Designing a nanobody against a PRC-barrel domain-containing protein

The target is a PRC-barrel domain-containing protein from Gloeobacterales.

Target sequence: MLPAIDPLSFPDAAFVGDVLVVDVRGRHLGDVEGVQIKPARGVRAMLGDPLGRRNKPVESGPDRLTLTVAIDFDAYPGDRRLWVQSPAGDSNQLLLTVML

Starting nanobody, numbered sequentially along the chain: QVQLQESGGGLVQPGGSLRLSCAASGFTISDSYLRWYRQAPGEEREFVAFINIGSGNTNYADSVKGRFTISRDNGKNTLYLQMNSLKPEDTAVYFCVAEIPFSDPSWGQGTQVTVSS

This is the structural model for those sequences.
């Protein structure tokens, strides 16, 4: 089954320089193996909390998943699309507006 | 099927006002993030405003703060953008977009706003 994420569990906007550690909610997230963000210039999306920005355990289960989005200080403002990837395919796309 | 239909665009003089509507069908707007974007000729699409229906949180691009107001009427399943003190720089095609649970974002077709003397 394809992974799916509830957009209401993901932030709608972020600012240049932010590092967001987000526990998203959804379906079929237990075998997610990747995350993409596009356009990728000035932003990075990562599974878990590899930058160590919070004390809370990472989530990795069928209905919850921890993601990190890092936004460079010189990132272009504007929309990004983010999705996760599993062996079954890609999730729905989430929108994130990068603001100055 | 999910659809968003913008309306209310047109030609207006600087300093004027317009109200854009985005009528939604195939889903209930109370369960989604709703956003307005705009795109001027030869430019990248620009965020204008969003509203999180569940939390009531709103945010605006700096270029429109104090002049534009995003709102909704859940009974009519419709999103609005009230645009006051319009400037030539506001000339663009305006789009609404909805983020619905477990689905890709749905985009409307756009409505043209032209601010000219």
């Amino acid at each position: 089954m394809l992974p799916a994420i509830d957009p209401l569990s993901f932030p709608d906007a972020a600012f240049v320089g932010d590092v967001l550690v987000v526990d998203v909610r959804g379906r079929h997230l237990g075998d997610v193996e990747g995350v993409q963000i596009k356009p990728a210039r000035g932003v990075r999306a990562m599974l878990g909390d590899p930058l160590g920005r919070r004390n809370k355990p990472v989530e990795s289960g069928p209905d919850r998943l921890t993601l990190t989005v890092a936004i460079d200080f010189d990132a272009y403002p504007g929309d990004r699309r983010l999705w996760v990837q599993s062996p079954a395919g890609d999730s729905n796309q989430l929108l994130l507006t990068v603001m100055l | 099927q999910v659809q968003l239909q913008e309306s209310g665009g047109g030609l207006v003089q600087p300093g004027g006002s317009l109200r854009l509507s985005c009528a939604a069908s195939g889903f209930t707007i109370s369960d989604s993030y709703l956003r307005w974007y705009r795109q001027a000729p030869g430019e990248e699409r620009e965020f204008v405003a969003f509203i999180n229906i569940g939390s009531g949180n709103t945010n605006y691009a700096d270029s429109v703060k104090g002049r534009f107001t995003i709102s909704r009427d859940n009974g009519k399943n419709t999103l609005y953008l009230q645009m006051n003190s319009l400037k030539p720089e506001d000339t663009a095609v305006y789009f609404c977009v909805a983020e619905i649970p477990f689905s890709d974002p749905s985009w409307g077709q756009g409505t043209q706003v032209t601010v000219s003397s």

All the structures and binding outcomes described here are computed, and none has been measured.

1. What does R35N, in the nanobody's CDR1, do? It is predicted to be harmful. Arg35 lies against the target's Asp12 and Leu95, hydrogen bonding to both backbones and to Thr97. Asparagine is much shorter and uncharged, so it probably cannot span these partners. The mutant has no reliable modelled position on the target, and the starting sequence remains the working design.

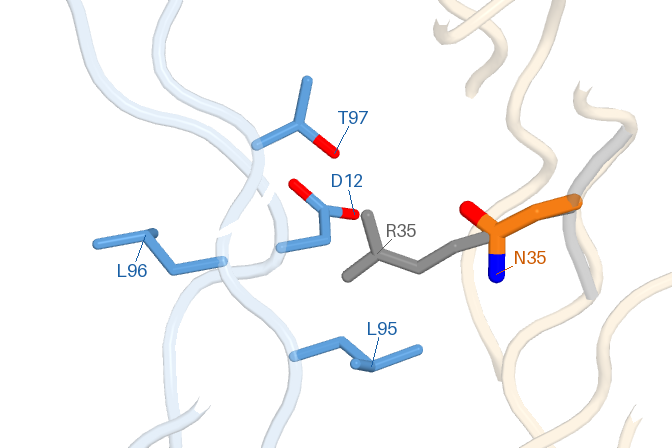
R35N, overlaid on the earlier pose near Asp12, Leu95 and Thr97, with the old side chain gray, the new one orange and the target's residues blue. The close-ups each come from a single predicted structure, whose polar contacts are dashed; the text goes by what most predictions agree on, which may be fewer bonds.

2. How does D104S, in CDR3, fare? Predicted affinity is lower. Asp104 rests against the target's Asn92 and hydrogen bonds to the backbone of Gln93. Serine is polar too, but may be too short to do both jobs. That is an inference, since this mutant cannot be placed with confidence either.

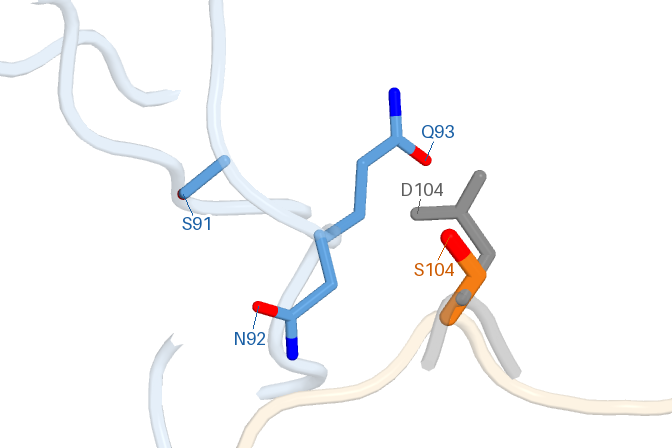
D104S, overlaid on the earlier pose beside the target's Ser91, Asn92 and Gln93.

3. What happens with P101S, also in CDR3? The mutant is a poorer predicted binder. Pro101 only grazes the target's Asp6 and Pro7, so the old contacts explain little, and the new arrangement is uncertain. Replacing a nonpolar ring with a small polar side chain may loosen the loop or remove useful nonpolar surface.

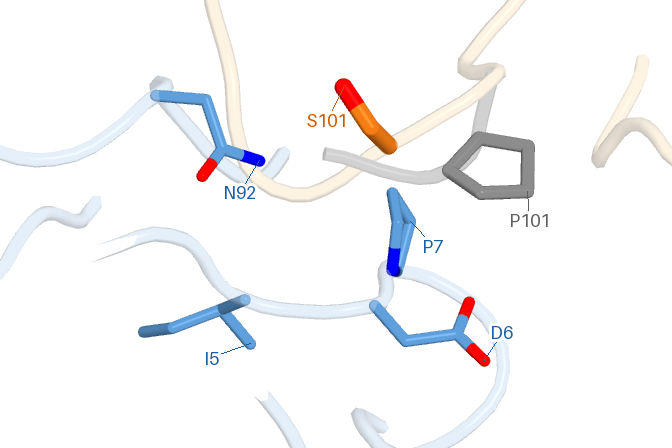
P101S, overlaid on the earlier pose near the target's Asp6 and Pro7.

4. What if D31E in CDR1 is combined with E99L in CDR3? The pair is predicted to be harmful, and gives no dependable model of the complex. Asp31 just brushes the target's Leu8, whereas Glu99 sits against Pro7 and Leu95 and hydrogen bonds to the Leu95 backbone. A leucine side chain cannot make that bond, which makes E99L the likelier cause, though the two are not separated here.

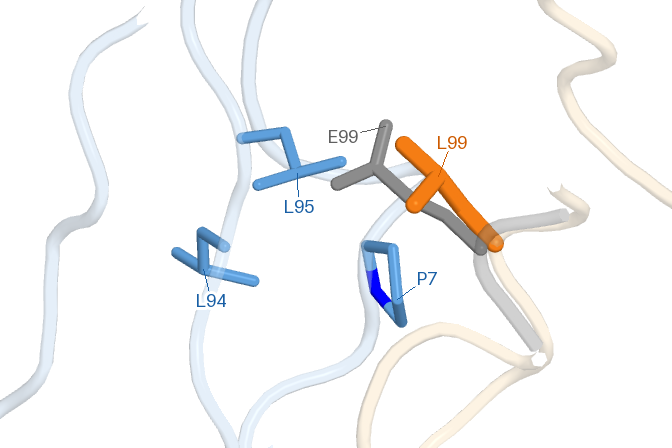
E99L near the target's Pro7, Leu94 and Leu95.

5. And if E99L is paired with its CDR3 neighbor I100V? This mutant is expected to be a weaker binder, again with no settled placement. Ile100 makes only glancing contact with the target's Pro7, and valine is a small step from isoleucine. The mutation shared with mutant 4 suggests that a nonpolar side chain is not enough at position 99.

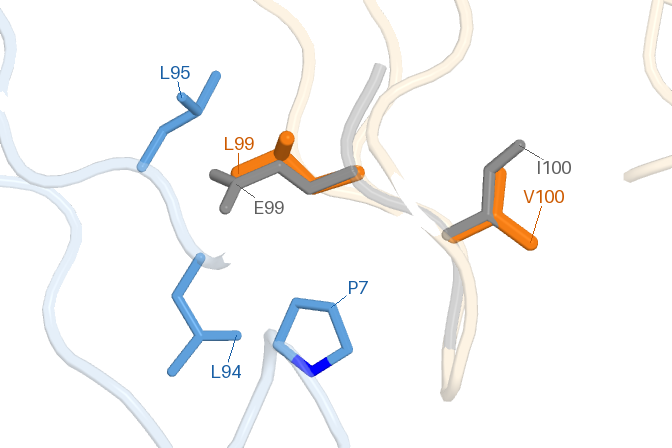
E99L and I100V near the target's Pro7, Leu94 and Leu95.

6. What comes of I53A in CDR2 together with D104N in CDR3? Predicted affinity is higher, and both mutations enter the working design. Ile53 has no consistent target contact, but Ala53 settles against the target's Leu8, perhaps because a smaller side chain lets the loop approach. Asn104 keeps the contact with the target's Asn92 and the bond to the Gln93 backbone, so these do not seem to need a negative charge. Either mutation, or both, could supply the gain.

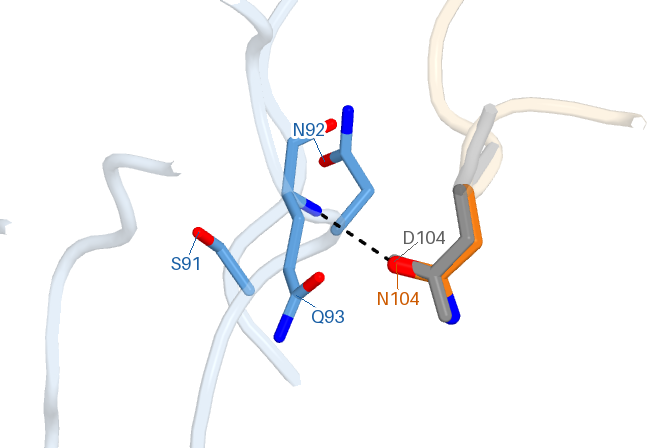
D104N beside the target's Ser91, Asn92 and Gln93.

7. How do the CDR3 mutations E99M and F102V fare together? The mutant is a far poorer predicted binder, and its placement is unresolved. Phe102 covers the target's Ala4, Ile5, Asp6, Gly26 and Arg27, and its backbone hydrogen bonds to that of Ile5. Valine offers much less surface than an aromatic ring, while methionine lacks the carboxylate that links Glu99 to the target's Leu95 backbone. Both changes could contribute.

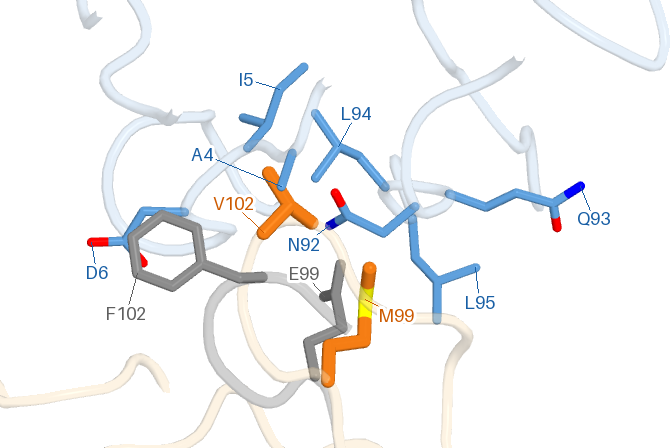
F102V and E99M, overlaid on the earlier pose near the target's Ala4, Ile5, Asp6 and Leu95.

8. What about F50K in CDR2 with E99W in CDR3? They are predicted to be very harmful. Phe50 lies against the target's Asp12 and Ala13. Lysine might in principle pair with that aspartate, but it gives up the flat ring, and tryptophan puts a bulky group where Glu99 makes its hydrogen bond. No trustworthy complex emerges to show which matters more.

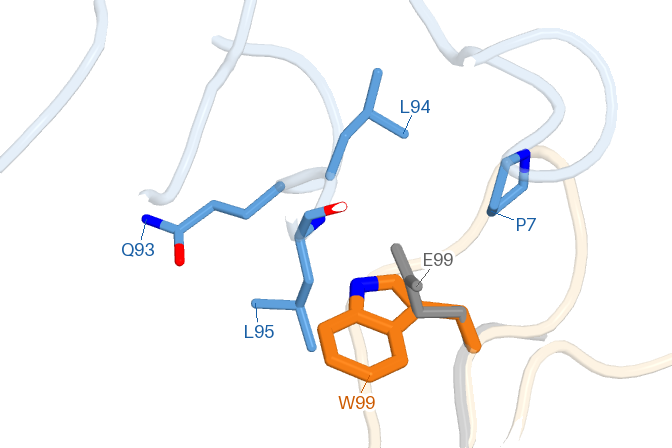
E99W, overlaid on the earlier pose near the target's Pro7, Gln93, Leu94 and Leu95.

9. What is the effect of S103E, in CDR3? It is predicted to be harmless, with no clear gain, and is not carried forward. Ser103 hydrogen bonds to the target's Asn92 through its own backbone, and Glu103 does the same. A backbone contact can survive a change of side chain, which probably explains the tolerance.

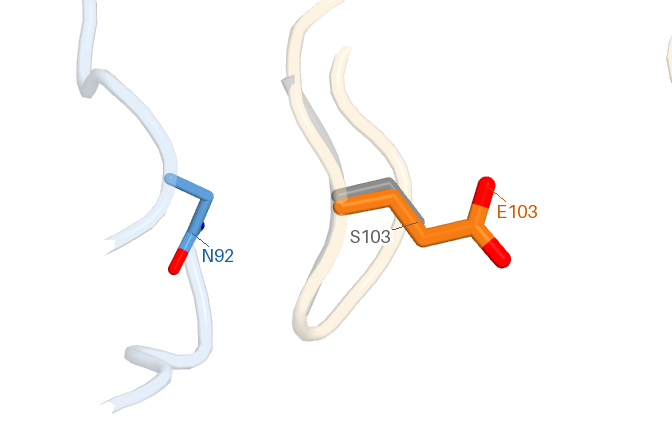
S103E beside the target's Asn92.

10. How does the nanobody respond to N59L in CDR2 plus P101V in CDR3? Predicted affinity is lower. Asn59 rests on the target's Met99, a seemingly reasonable neighbor for leucine, and Pro101 only skims the target's Asp6 and Pro7. Both replacements are nonpolar, but the mutant's position on the target is uncertain, and the old contacts do not explain the loss.

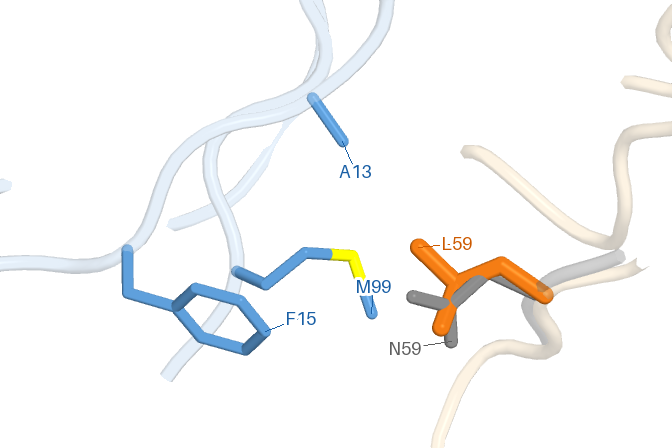
N59L near the target's Ala13, Phe15 and Met99.

11. What does Y33K, in CDR1, do? The mutant is expected to be a stronger binder, and becomes the working design. Tyr33 lies against the target's Pro7, Leu8 and Asp12 and hydrogen bonds to the Phe10 backbone. Lys33 keeps all of this, and adds a hydrogen bond to the Pro7 backbone and a salt bridge with Asp12. Lysine seems to suit this loop because its carbon chain can lie along nonpolar residues while its positive tip meets backbone oxygens and an acid.

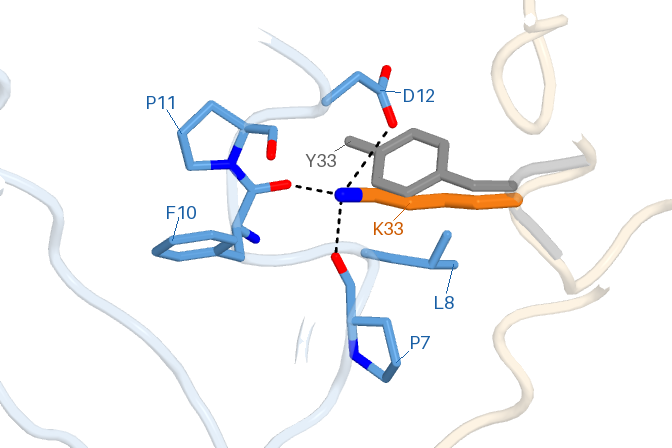
Y33K among the target's Pro7, Leu8, Phe10, Pro11 and Asp12.

12. What does D31E do on its own? Predicted affinity is about the same, and the working design keeps Asp31. Either acid makes only marginal contact with the target's Leu8, so the extra length seems to matter little. Although the background has changed, this supports E99L as the source of the loss in mutant 4.

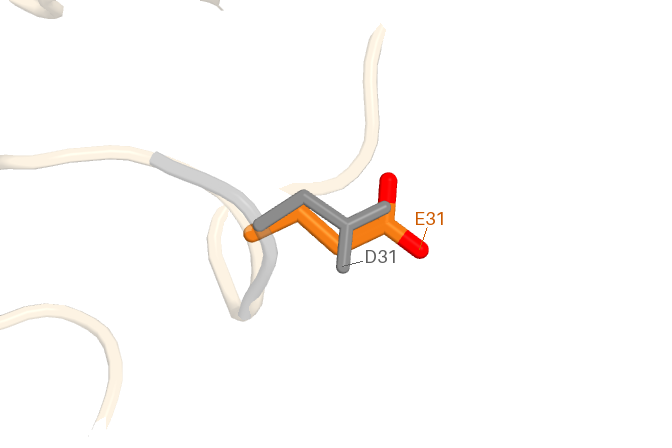
D31E, with no target residue close enough to be drawn.

13. What happens when K33E in CDR1 joins N104Q in CDR3? The mutant is expected to be a much weaker binder. Glu33 still touches the target's Leu8 and Asp12, but loses both backbone hydrogen bonds and replaces the salt bridge with two negative charges close together. The nanobody's Ala53 also loses contact with Leu8. Gln104 preserves the contacts with the target's Asn92 and Gln93, so charge reversal is the more plausible cause, though it is not tested alone.

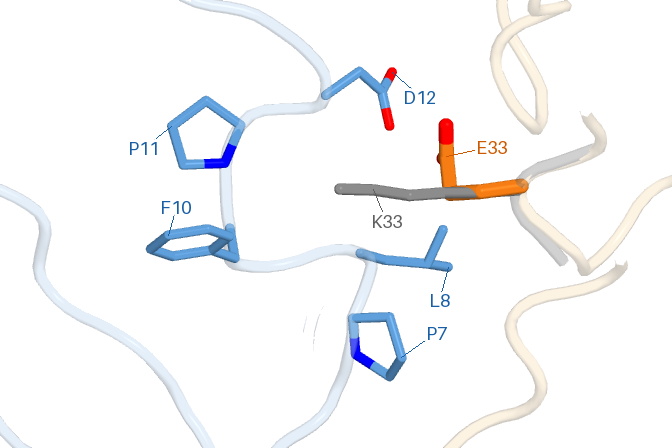
K33E among the target's Pro7, Leu8, Phe10, Pro11 and Asp12.

14. How do E99D and I100Y, adjacent in CDR3, turn out? Predicted affinity is far lower. Asp99 still touches the target's Pro7, but loses both the contact with Leu95 and the bond to its backbone. Glu99's unfavorable closeness to the target's Asp12 also disappears, without rescuing the mutant. Tyr100, like isoleucine, only brushes Pro7. The contacts suggest that glutamate's reach matters, although a cost from the tyrosine cannot be excluded.

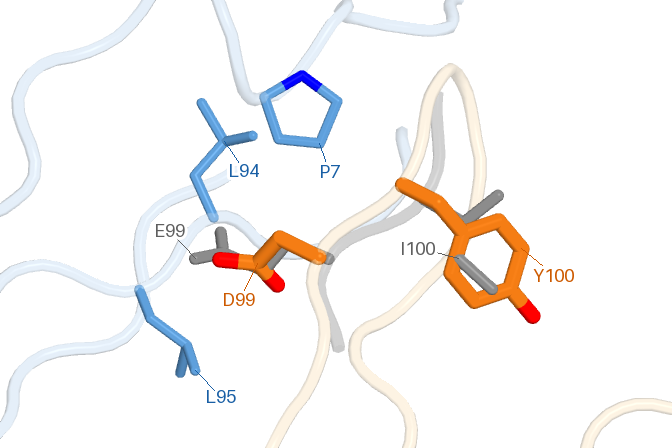
E99D and I100Y near the target's Pro7, Leu94 and Leu95.

15. What about D31Y in CDR1 alongside F102S in CDR3? This is a poorer predicted binder. Tyr31 stays at the fringe of the target's Leu8, as aspartate does. Ser102 trades phenylalanine's broad coverage and backbone hydrogen bond for faint contacts with the target's Ala4, Ile5, Pro7, Arg27 and Asn92. Together with mutant 7, this suggests that the patch needs a large side chain, though both mutants carry a second mutation.

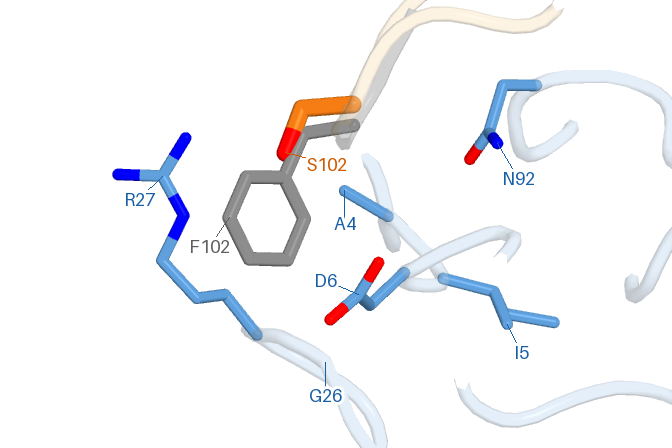
F102S near the target's Ala4, Ile5, Asp6, Gly26, Arg27 and Asn92.

16. What do two alanines in CDR3, S103A and P105A, bring? They are predicted to be harmful. In the current working design, Ser103 only grazes the target's Asn92 and Gln93, and Ala103 regains a backbone hydrogen bond to Asn92. However, Pro105 sits against the target's Gln93 and Leu95, while Ala105 hardly reaches Leu95. Losing the proline ring's surface and rigidity may outweigh the recovered bond.

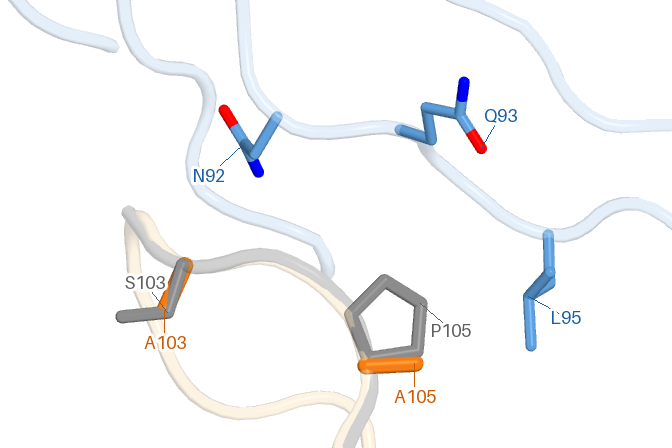
S103A and P105A near the target's Asn92, Gln93 and Leu95.

17. How does R35Q in CDR1 fare with N59M in CDR2? Predicted affinity is much lower. Arg35, which by now also forms a salt bridge with the target's Asp12, gives way to a glutamine that merely skims Leu95 and Thr97. Met59 only brushes the target's Ala13 and Met99. Elsewhere, the nanobody's Tyr37 switches its hydrogen bond from the target's Asp79 to Thr97, and Phe50 loses the target's Ala13. The mutations are not separated, but mutant 1 also points to a need for arginine's length and charge.

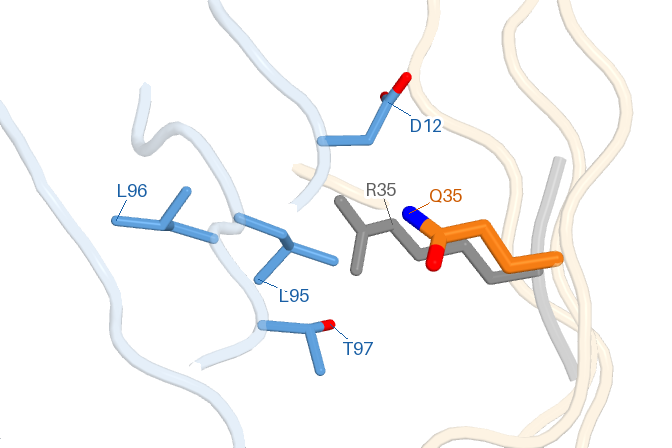
R35Q near the target's Asp12, Leu95, Leu96 and Thr97.

18. What does I100V do by itself? It is predicted to be harmless, and the working design keeps Ile100. Both residues make only slight contact with the target's Pro7, so one carbon fewer seems to change little. Allowing for the different background, this points to E99L in mutant 5 as well.

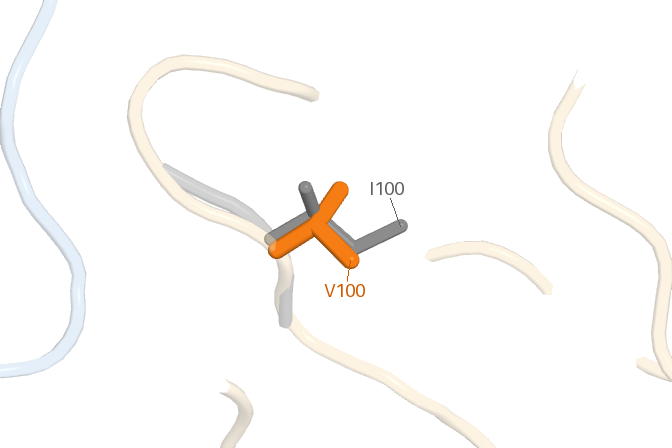
I100V, with no target residue close enough to be drawn.

19. What follows from P101L and S103E, both in CDR3? The pair is predicted to be helpful, and both mutations join the working design. Leu101 sits firmly against the target's Asp6, which proline only grazes, while Glu103 stays as loosely in touch with the target's Asn92 and Gln93 as serine does. Since S103E makes no clear difference in mutant 9, leucine is the likelier contributor, though it is never tested alone. It may reach a surface that the shorter serine and valine of mutants 3 and 10 cannot.

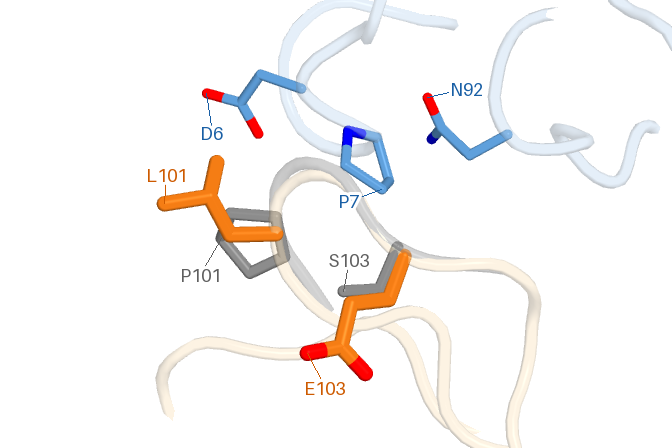
P101L and S103E near the target's Asp6, Pro7 and Asn92.

Mutant 19 is the best design overall, carrying Y33K, I53A, P101L, S103E and D104N. It is a far better predicted binder than the starting nanobody, and its modelled interface is moderately confident.

Final nanobody: QVQLQESGGGLVQPGGSLRLSCAASGFTISDSKLRWYRQAPGEEREFVAFINAGSGNTNYADSVKGRFTISRDNGKNTLYLQMNSLKPEDTAVYFCVAEILFENPSWGQGTQVTVSS

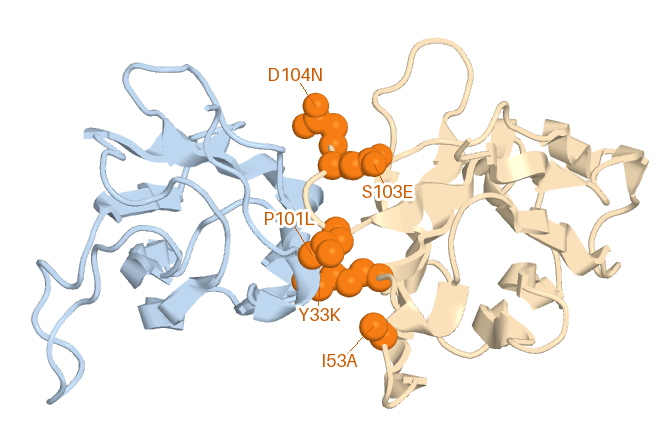
The final complex, with the target pale blue, the nanobody pale orange and the side chains that differ from the start as orange spheres.

What does this target want from a binder? Around its Asp12, the predictions favor long, positively charged side chains that can also hydrogen bond to exposed backbone. The nanobody's Lys33 pairs with Asp12 and bonds to the Pro7 and Phe10 backbones, while its Arg35 links the Asp12 and Leu95 backbones with Thr97. These two positions have the most direct evidence, since each is also mutated alone.

In CDR3, the predictions favor Glu99 to reach the target's Leu95 backbone, a large ring at 102 to cover Ala4 to Asp6, Gly26 and Arg27, and Pro105 against Gln93 and Leu95. They also lean toward Leu101 beside the target's Asp6, Asn104 beside Asn92 and Gln93, and a small Ala53 against Leu8. All these preferences rest largely on paired mutations. The nanobody's Tyr37, Phe47, Phe50 and Asn59 complete the interface, meeting the target's Asp79, Thr97, Asp12 and Ala13, and Met99 respectively, but none is tested alone.

Positions 31, 100 and 103 tolerate the single changes tried. The predictions argue against an acid at 33, shorter neutral residues at 35, nonpolar or shortened replacements at 99, small side chains at 102, and serine at 101 or 104.